The target was a universal stress protein from Desulfobulbales.

Target sequence: MLPITSILWPTDGSHPALNALDAAIELAQKFQVKLYALQVVHQVPTVTGSGFAPVAMKGFDVPLYEQELLKTAEKELHQVVEGKVAEGVEVESHVKIGIPADVIADFAKENDVGMIVMATHGRTGLSHFMLGSVAEKTVRQSTVPVLIIPEKSTEK

Starting minibinder sequence: SEEMKLYNKMRGLGLDEVQIKIVFGTIEFFQNAEDPQEVAAFLREHKLLLQKIENKEIKDHVKKMLAVLQDYFKDDPELKAILDRVLN

A model of the two together, with the target as the first chain:
Amino acid sequence: MLPITSILWPTDGSHPALNALDAAIELAQKFQVKLYALQVVHQVPTVTGSGFAPVAMKGFDVPLYEQELLKTAEKELHQVVEGKVAEGVEVESHVKIGIPADVIADFAKENDVGMIVMATHGRTGLSHFMLGSVAEKTVRQSTVPVLIIPEKSTEK
Amino acid sequence: SEEMKLYNKMRGLGLDEVQIKIVFGTIEFFQNAEDPQEVAAFLREHKLLLQKIENKEIKDHVKKMLAVLQDYFKDDPELKAILDRVLN
Repeated sequence: MLPITSILWPTDGSHPALNALDAAIELAQKFQVKLYALQVVHQVPTVTGSGFAPVAMKGFDVPLYEQELLKTAEKELHQVVEGKVAEGVEVESHVKIGIPADVIADFAKENDVGMIVMATHGRTGLSHFMLGSVAEKTVRQSTVPVLIIPEKSTEK
Repeated sequence: SEEMKLYNKMRGLGLDEVQIKIVFGTIEFFQNAEDPQEVAAFLREHKLLLQKIENKEIKDHVKKMLAVLQDYFKDDPELKAILDRVLN
């Protein structure tokens, strides 16, 4: 049996991710381990090695925009976790900017996470038999067990 | 080139060089996405968080970029439907 040292719940802030949180809390209670709550805000896309203009430019402040996104996401995640976490579960909340599956995998490795618990998809727009792209990529990259929580058929 | 036409259009609409790079990067991301729901999730997440940001200048700049993206993908039925649904 693999030792479960801690549980990671990654979220995109959507309602289906909340169903996965419920499972993560229950498992953290049963295993008596820490729960990491991680929201990954997708980074602002940009072209690499731009061929259009000299580098030293003034304009839209991407770092400020991303900083504001992070601050907002931190408040939202904190409220969600405080509203749902049962007594006796140690929870740490984190918000990061990046490519979701990459950040999830890196976070799990850096913190010696024993299991990832995540939703299949953020909405019911796709078949319930298919993983969402973030979940699929996370499973492929993960060196630890990944528990996938499917969407309920009665969502909405 | 098609890239230069889009560039000149964005300059004419008042987008700065950073916004133009973001638009090109976002077009590349949308076109290379393996799953259309990845695009929808990206747009939804940024829209929801943006609505709670108080900085009006940031909001106005992002809205300009979104308008360019909507026009660029108007002839792509799948991406157009996603953009219209999320940004409605």

All structures and binding outcomes described here were computed, and none has been measured.

## Candidate 1: H46→N

The predicted effect of H46→N on binding was strongly unfavorable, compared with the parent (the best design so far, here the starting one). In the binder's third helix, H46 had hydrogen-bonded to both target Y65 and the backbone of target H42. Asparagine kept only the bond to Y65, perhaps because it was too short to bridge the two.

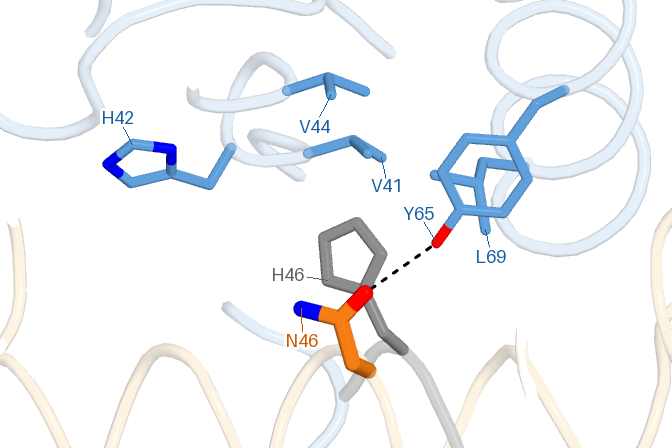
H46→N near target H42 and Y65, with the old side chain in gray, the new one in orange and target residues in blue. The close-ups each come from a single predicted structure, whose polar contacts are dashed; the discussion ignores those that don't recur across predictions.

## Candidate 2: Q37→N

In the Q37→N variant, the modelled bond with the target was about as strong as in the parent. Q37, also in helix 3, had rested against target H121, whereas the shorter asparagine only brushed target H121, G122 and R123. That snug contact apparently contributed little, and the parent was kept.

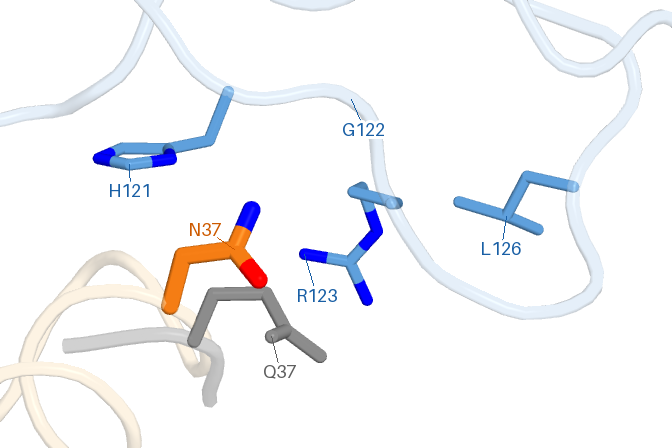
Q37→N beside target H121, G122 and R123.

## Candidate 3: Q19→D + M65→S

The interaction made by the Q19→D + M65→S variant lost much of the parent's predicted strength. Q19 in helix 2 and M65 in helix 4 had both leaned on target F60. Shorter, more polar side chains may have covered that aromatic ring poorly, but the variant could not be placed reliably on the target, and neither mutation could be blamed individually.

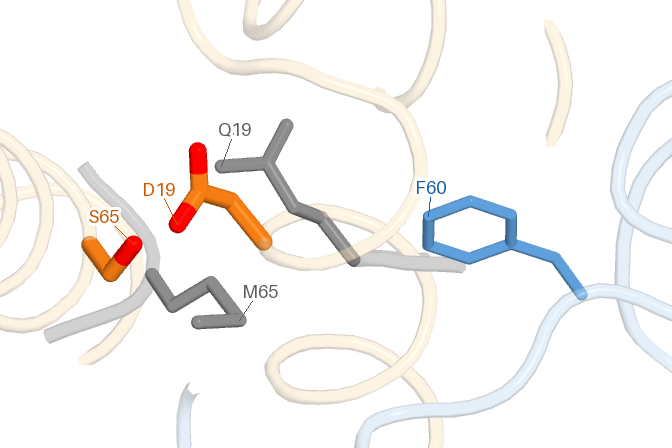
Q19→D + M65→S around target F60.

## Candidate 4: H46→Y

Introduced into the parent, H46→Y produced a gain in predicted binding. Tyrosine gave up histidine's two hydrogen bonds and instead lay against target Y65 and L69. Elsewhere, binder I22 reached target Y65, and binder D35 and Q37 formed hydrogen bonds to target S133 and H121, while contacts with target G59 were lost.

Taken with the asparagine result, this suggested that a large ring filling the hydrophobic site was worth more than those polar bonds. The variant became the new parent.

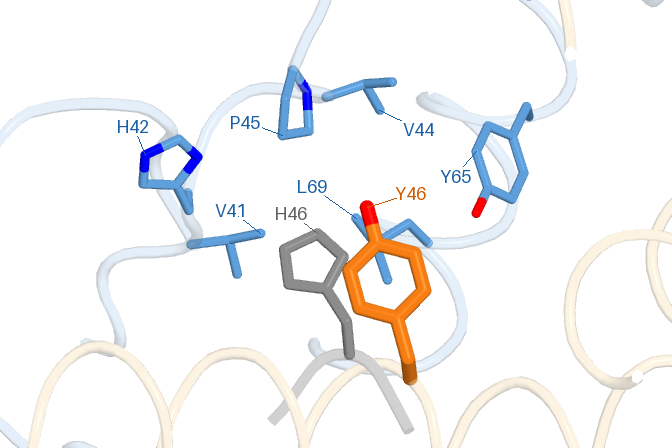
H46→Y among target H42, Y65 and L69.

## Candidate 5: D16→N

Against the target, the D16→N variant was predicted to perform far worse than the parent. D16, in the loop before helix 2, had hydrogen-bonded to the backbone of target F60, which asparagine merely grazed. The two side chains are almost the same size, so the likely difference was chemical: a charged carboxylate accepts a backbone hydrogen bond more strongly than a neutral amide does.

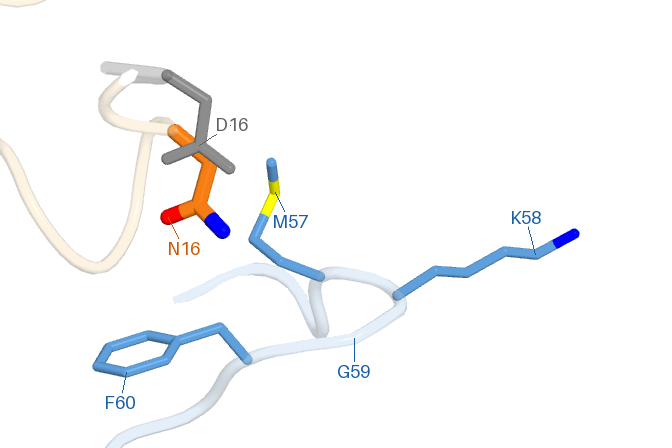
D16→N beside target G59 and F60.

## Candidate 6: E34→K

Computed binding under E34→K was severely impaired. E34, in the loop before helix 3, had formed a salt bridge with target K137, while lysine found no lasting partner. Binder R44 also lost its hydrogen bond to the backbone of target D12. Reversing the charge probably replaced attraction with repulsion, and a new salt bridge between binder K52 and target E76 did not make up for it.

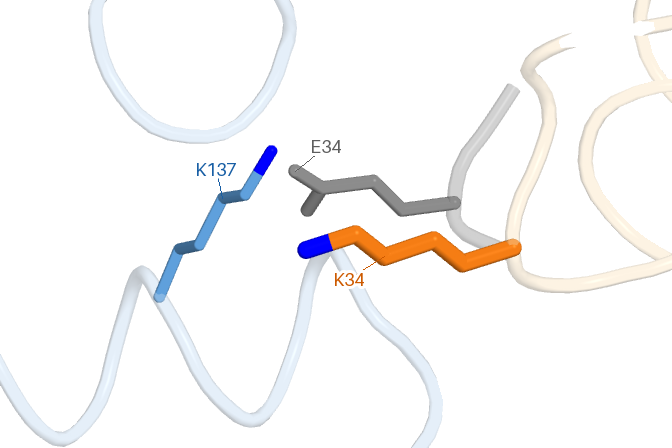
E34→K near target K137.

## Candidate 7: R85→S

The predicted effect of R85→S on binding was unfavorable. Neither arginine nor serine at this position in helix 5 made a persistent contact with the target. Binder Q37 lost its hydrogen bond to target H121, but the contacts did not clearly explain the result.

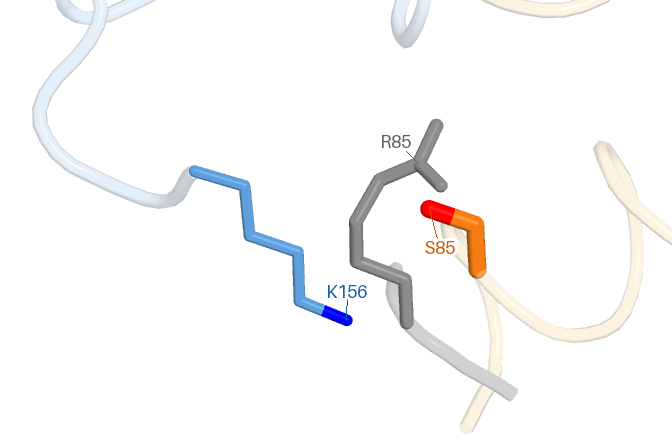
R85→S shown with target K156.

## Candidate 8: F42→K

In the F42→K variant, the modelled bond with the target was much weaker than in the parent. From helix 3, lysine touched target H42 and P45 just as phenylalanine had, but binder Y46, L49 and I58 lost contact with target L69, E68 and L64, respectively. A flat ring suits histidine and proline surfaces, and a flexible, charged chain probably supported the surrounding interface less well.

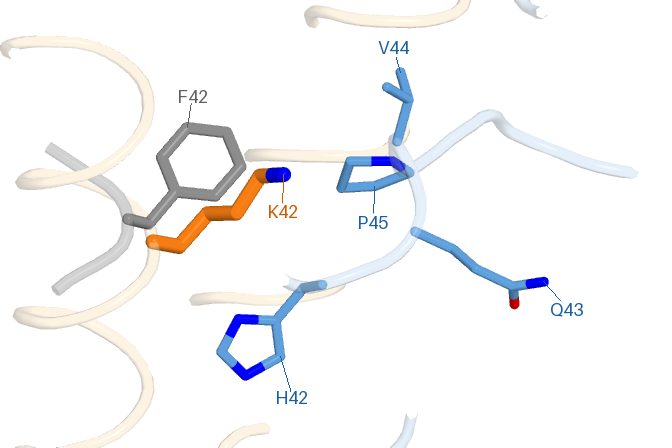
F42→K against target H42 and P45.

## Candidate 9: K52→L

The interaction made by the K52→L variant roughly kept the parent's predicted strength. K52, at the end of helix 3, had lain against target T72, while leucine only skimmed target T72 and K75. Hydrogen bonds came and went elsewhere, apparently to little net effect. The position seemed tolerant, and the parent stayed unchanged.

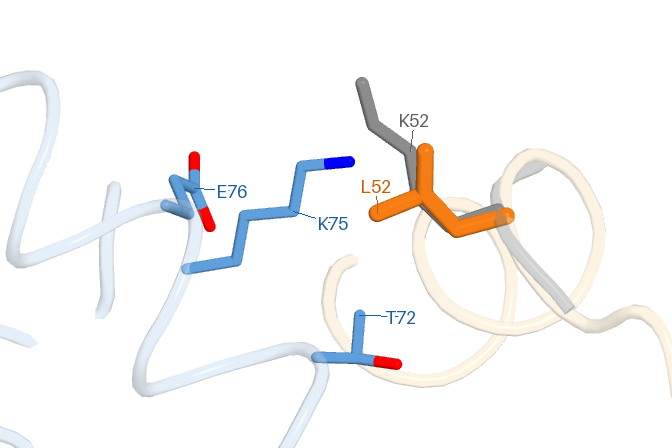
K52→L near target T72 and K75.

## Candidate 10: E34→K + R44→M

Introduced into the parent, E34→K + R44→M produced a large loss in predicted binding. E34 had paired with target K137. R44, in helix 3, had made a salt bridge and a backbone hydrogen bond with target D12, and had touched target G13 and S14. The replacements could supply neither salt bridge, and the variant had no dependable modelled position. Since E34→K was already very damaging alone, methionine's share remained unknown.

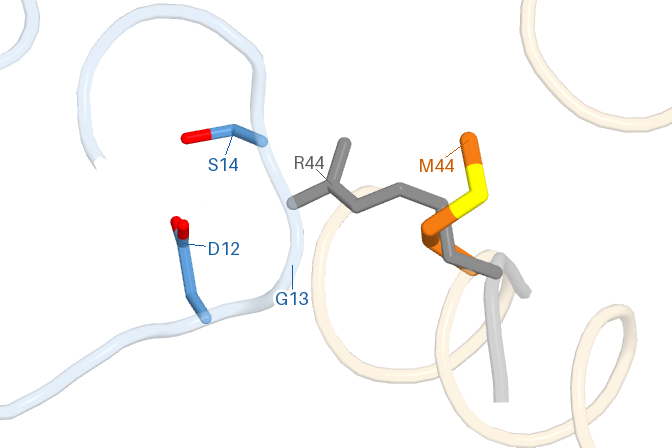
R44→M near target D12, G13 and S14, with the variant laid onto the parent's pose.

## Candidate 11: K21→I + I22→V

Against the target, the K21→I + I22→V variant was predicted to perform worse than the parent. At position 21 in helix 2, contact moved from target V47 to T46. Next door, I22 had spanned target V44, F60 and Y65, but valine, one carbon smaller, reached only V44. Losing both aromatic partners was a plausible cause, although the two mutations were not separated.

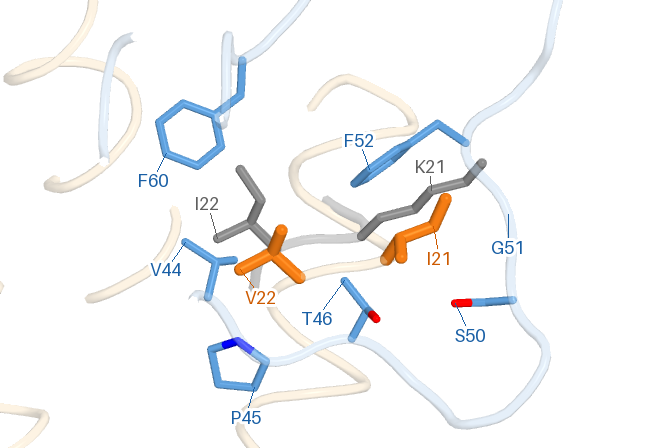
K21→I + I22→V near target V44, T46 and F60.

## Candidate 12: Q37→L + E45→A

Computed binding under Q37→L + E45→A was greatly impaired. In helix 3, leucine traded glutamine's hydrogen bond to target H121 for contact with target M130, and alanine lost glutamate's contact with target V41. The whole binder shifted, pulling its D16, V18 and Q19 away from target F60. That displacement may have caused the loss, but it could not be assigned to either mutation.

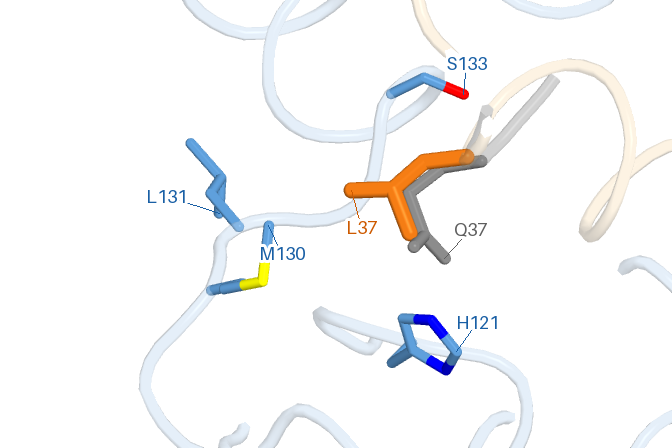
Q37→L near target H121 and M130, with the parent laid onto the new pose.

## Candidate 13: I53→T + N55→H

The predicted effect of I53→T + N55→H on binding was favorable. Both residues sat in the loop between helices 3 and 4. I53 had pressed a nonpolar side chain against target E68, whereas threonine offered it a hydrogen bond. N55 had scarcely reached target L64, whereas histidine settled against both L64 and E68.

A hydroxyl suits a carboxylate and a ring covers more surface, so either mutation could have helped. Both were carried forward with Y46 in the new parent.

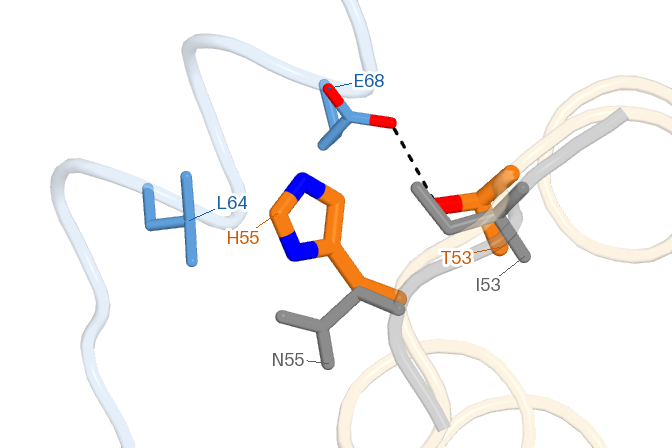
I53→T + N55→H beside target L64 and E68.

## Candidate 14: D16→L + K52→S

In the D16→L + K52→S variant, the modelled bond with the target was weaker than in the parent. Leucine touched target M57 and G59 but could not keep aspartate's hydrogen bond to the target F60 backbone. Serine replaced lysine's contact with target T72 by a hydrogen bond. The earlier single mutations at these positions pointed to D16 as the likelier source of the loss, without proving it.

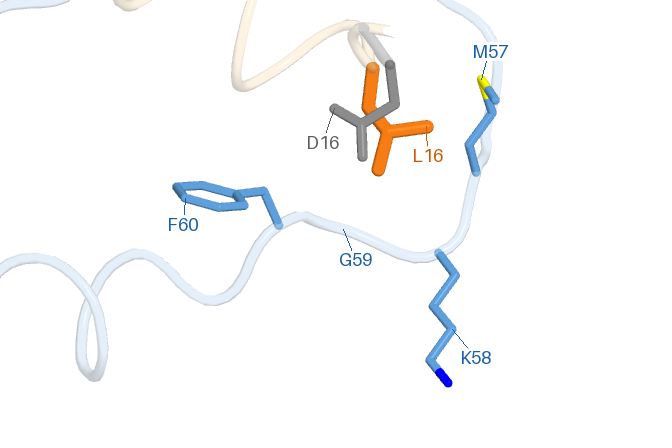
D16→L near target M57, G59 and F60.

## Candidate 15: V62→L

The interaction made by the V62→L variant held about the same predicted strength as the parent's. In helix 4, the longer leucine made fuller contact with target Y65, and binder Y46 gained a hydrogen bond to the target H42 backbone. However, binder T53 lost its bond to target E68. The changes may have canceled out, and valine was retained.

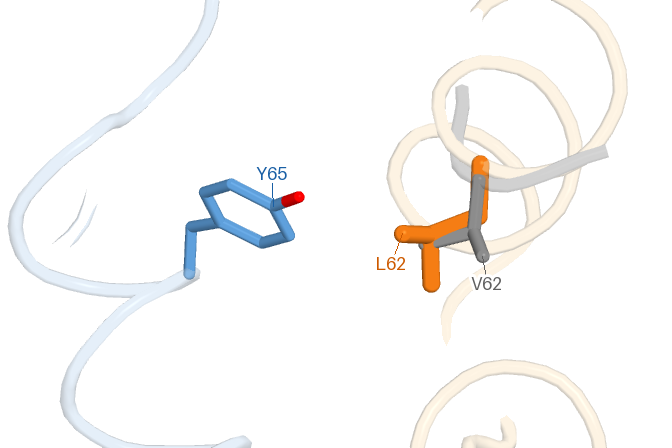
V62→L beside target Y65.

## Candidate 16: E28→Q + M65→H

Introduced into the parent, E28→Q + M65→H produced no clear net change in predicted binding. Position 28 in helix 2 only grazed target V47, with or without its charge. M65 by now had just a faint contact with target Y65, and histidine had no stable one. Both positions seemed peripheral in this parent, and the pair was not adopted.

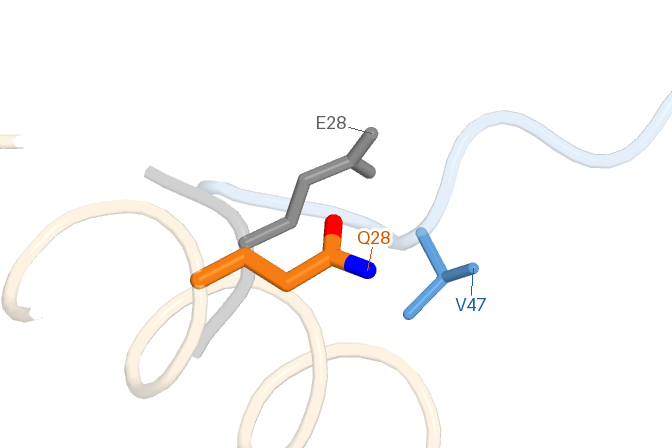
E28→Q near target V47.

## Candidate 17: Y7→L

Against the target, the Y7→L variant was predicted to perform on par with the parent. Y7 in helix 1 had rested on target F52, and leucine let that contact go without disturbing others. This aromatic pairing evidently added little, possibly because binder F24 also covered target F52. Tyrosine stayed.

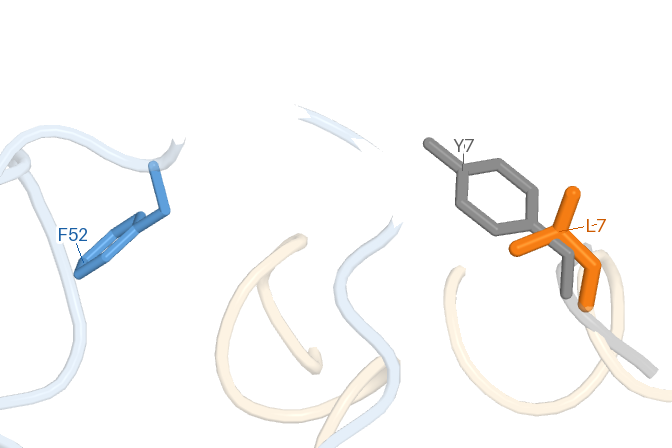
Y7→L near target F52.

## Candidate 18: R44→H

Computed binding under R44→H was impaired. Histidine lost arginine's salt bridge and backbone hydrogen bond with target D12, keeping only a slight touch on target G13. Binder Q37 picked up a hydrogen bond to target D12, but the shorter, mostly neutral histidine probably lacked the reach and charge that this site favored.

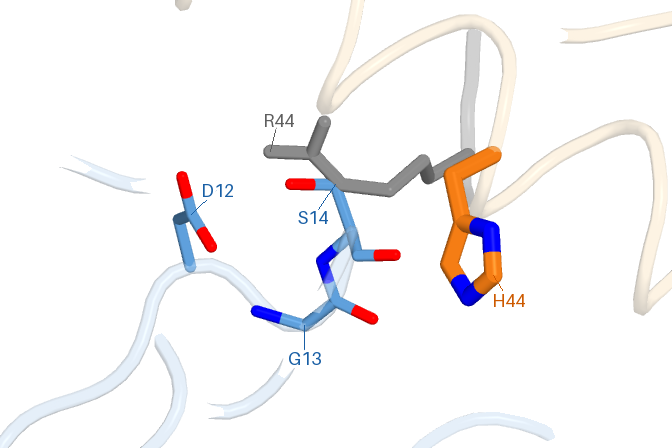
R44→H near target D12, G13 and S14.

## The resulting design

The best design was candidate 13, carrying H46→Y + I53→T + N55→H. It was predicted to bind far better than the starting design, with a confidently modelled interface.

Final sequence: SEEMKLYNKMRGLGLDEVQIKIVFGTIEFFQNAEDPQEVAAFLREYKLLLQKTEHKEIKDHVKKMLAVLQDYFKDDPELKAILDRVLN

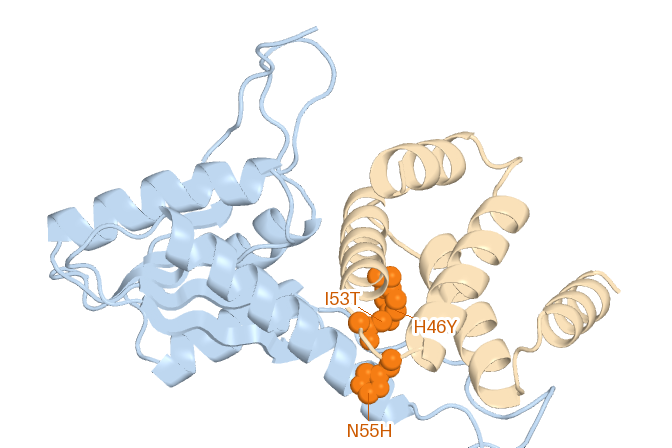
The whole final complex, with the target in pale blue, the binder in pale orange and side chains that differ from the start as orange spheres.

The predictions favored a hydrophobic center with aromatic residues at two binder positions: Y46 against target Y65 and L69, and F42 against target H42 and P45. They also appeared to favor a side chain at position 22 large enough to span target V44, F60 and Y65, with binder V18, Q19, I58 and H61 surrounding target F60.

Around that center, they favored three charged binder residues: D16 for the target F60 backbone, E34 for target K137, and R44 for target D12. Near target L64 and E68, they preferred the binder's T53 and H55, supported only as a pair. Binder positions 7, 28, 52, 62 and 65 each tolerated a substitution, as did position 37 when it remained an amide.

The changes to avoid, according to the predictions, were a small amide at binder position 46, lysine at 42, and removing or reversing those three charges. Replacing binder Q19 or E45 was suspect, though tested only in pairs, and even R85, with no steady target contact, could not be swapped for serine without a predicted cost.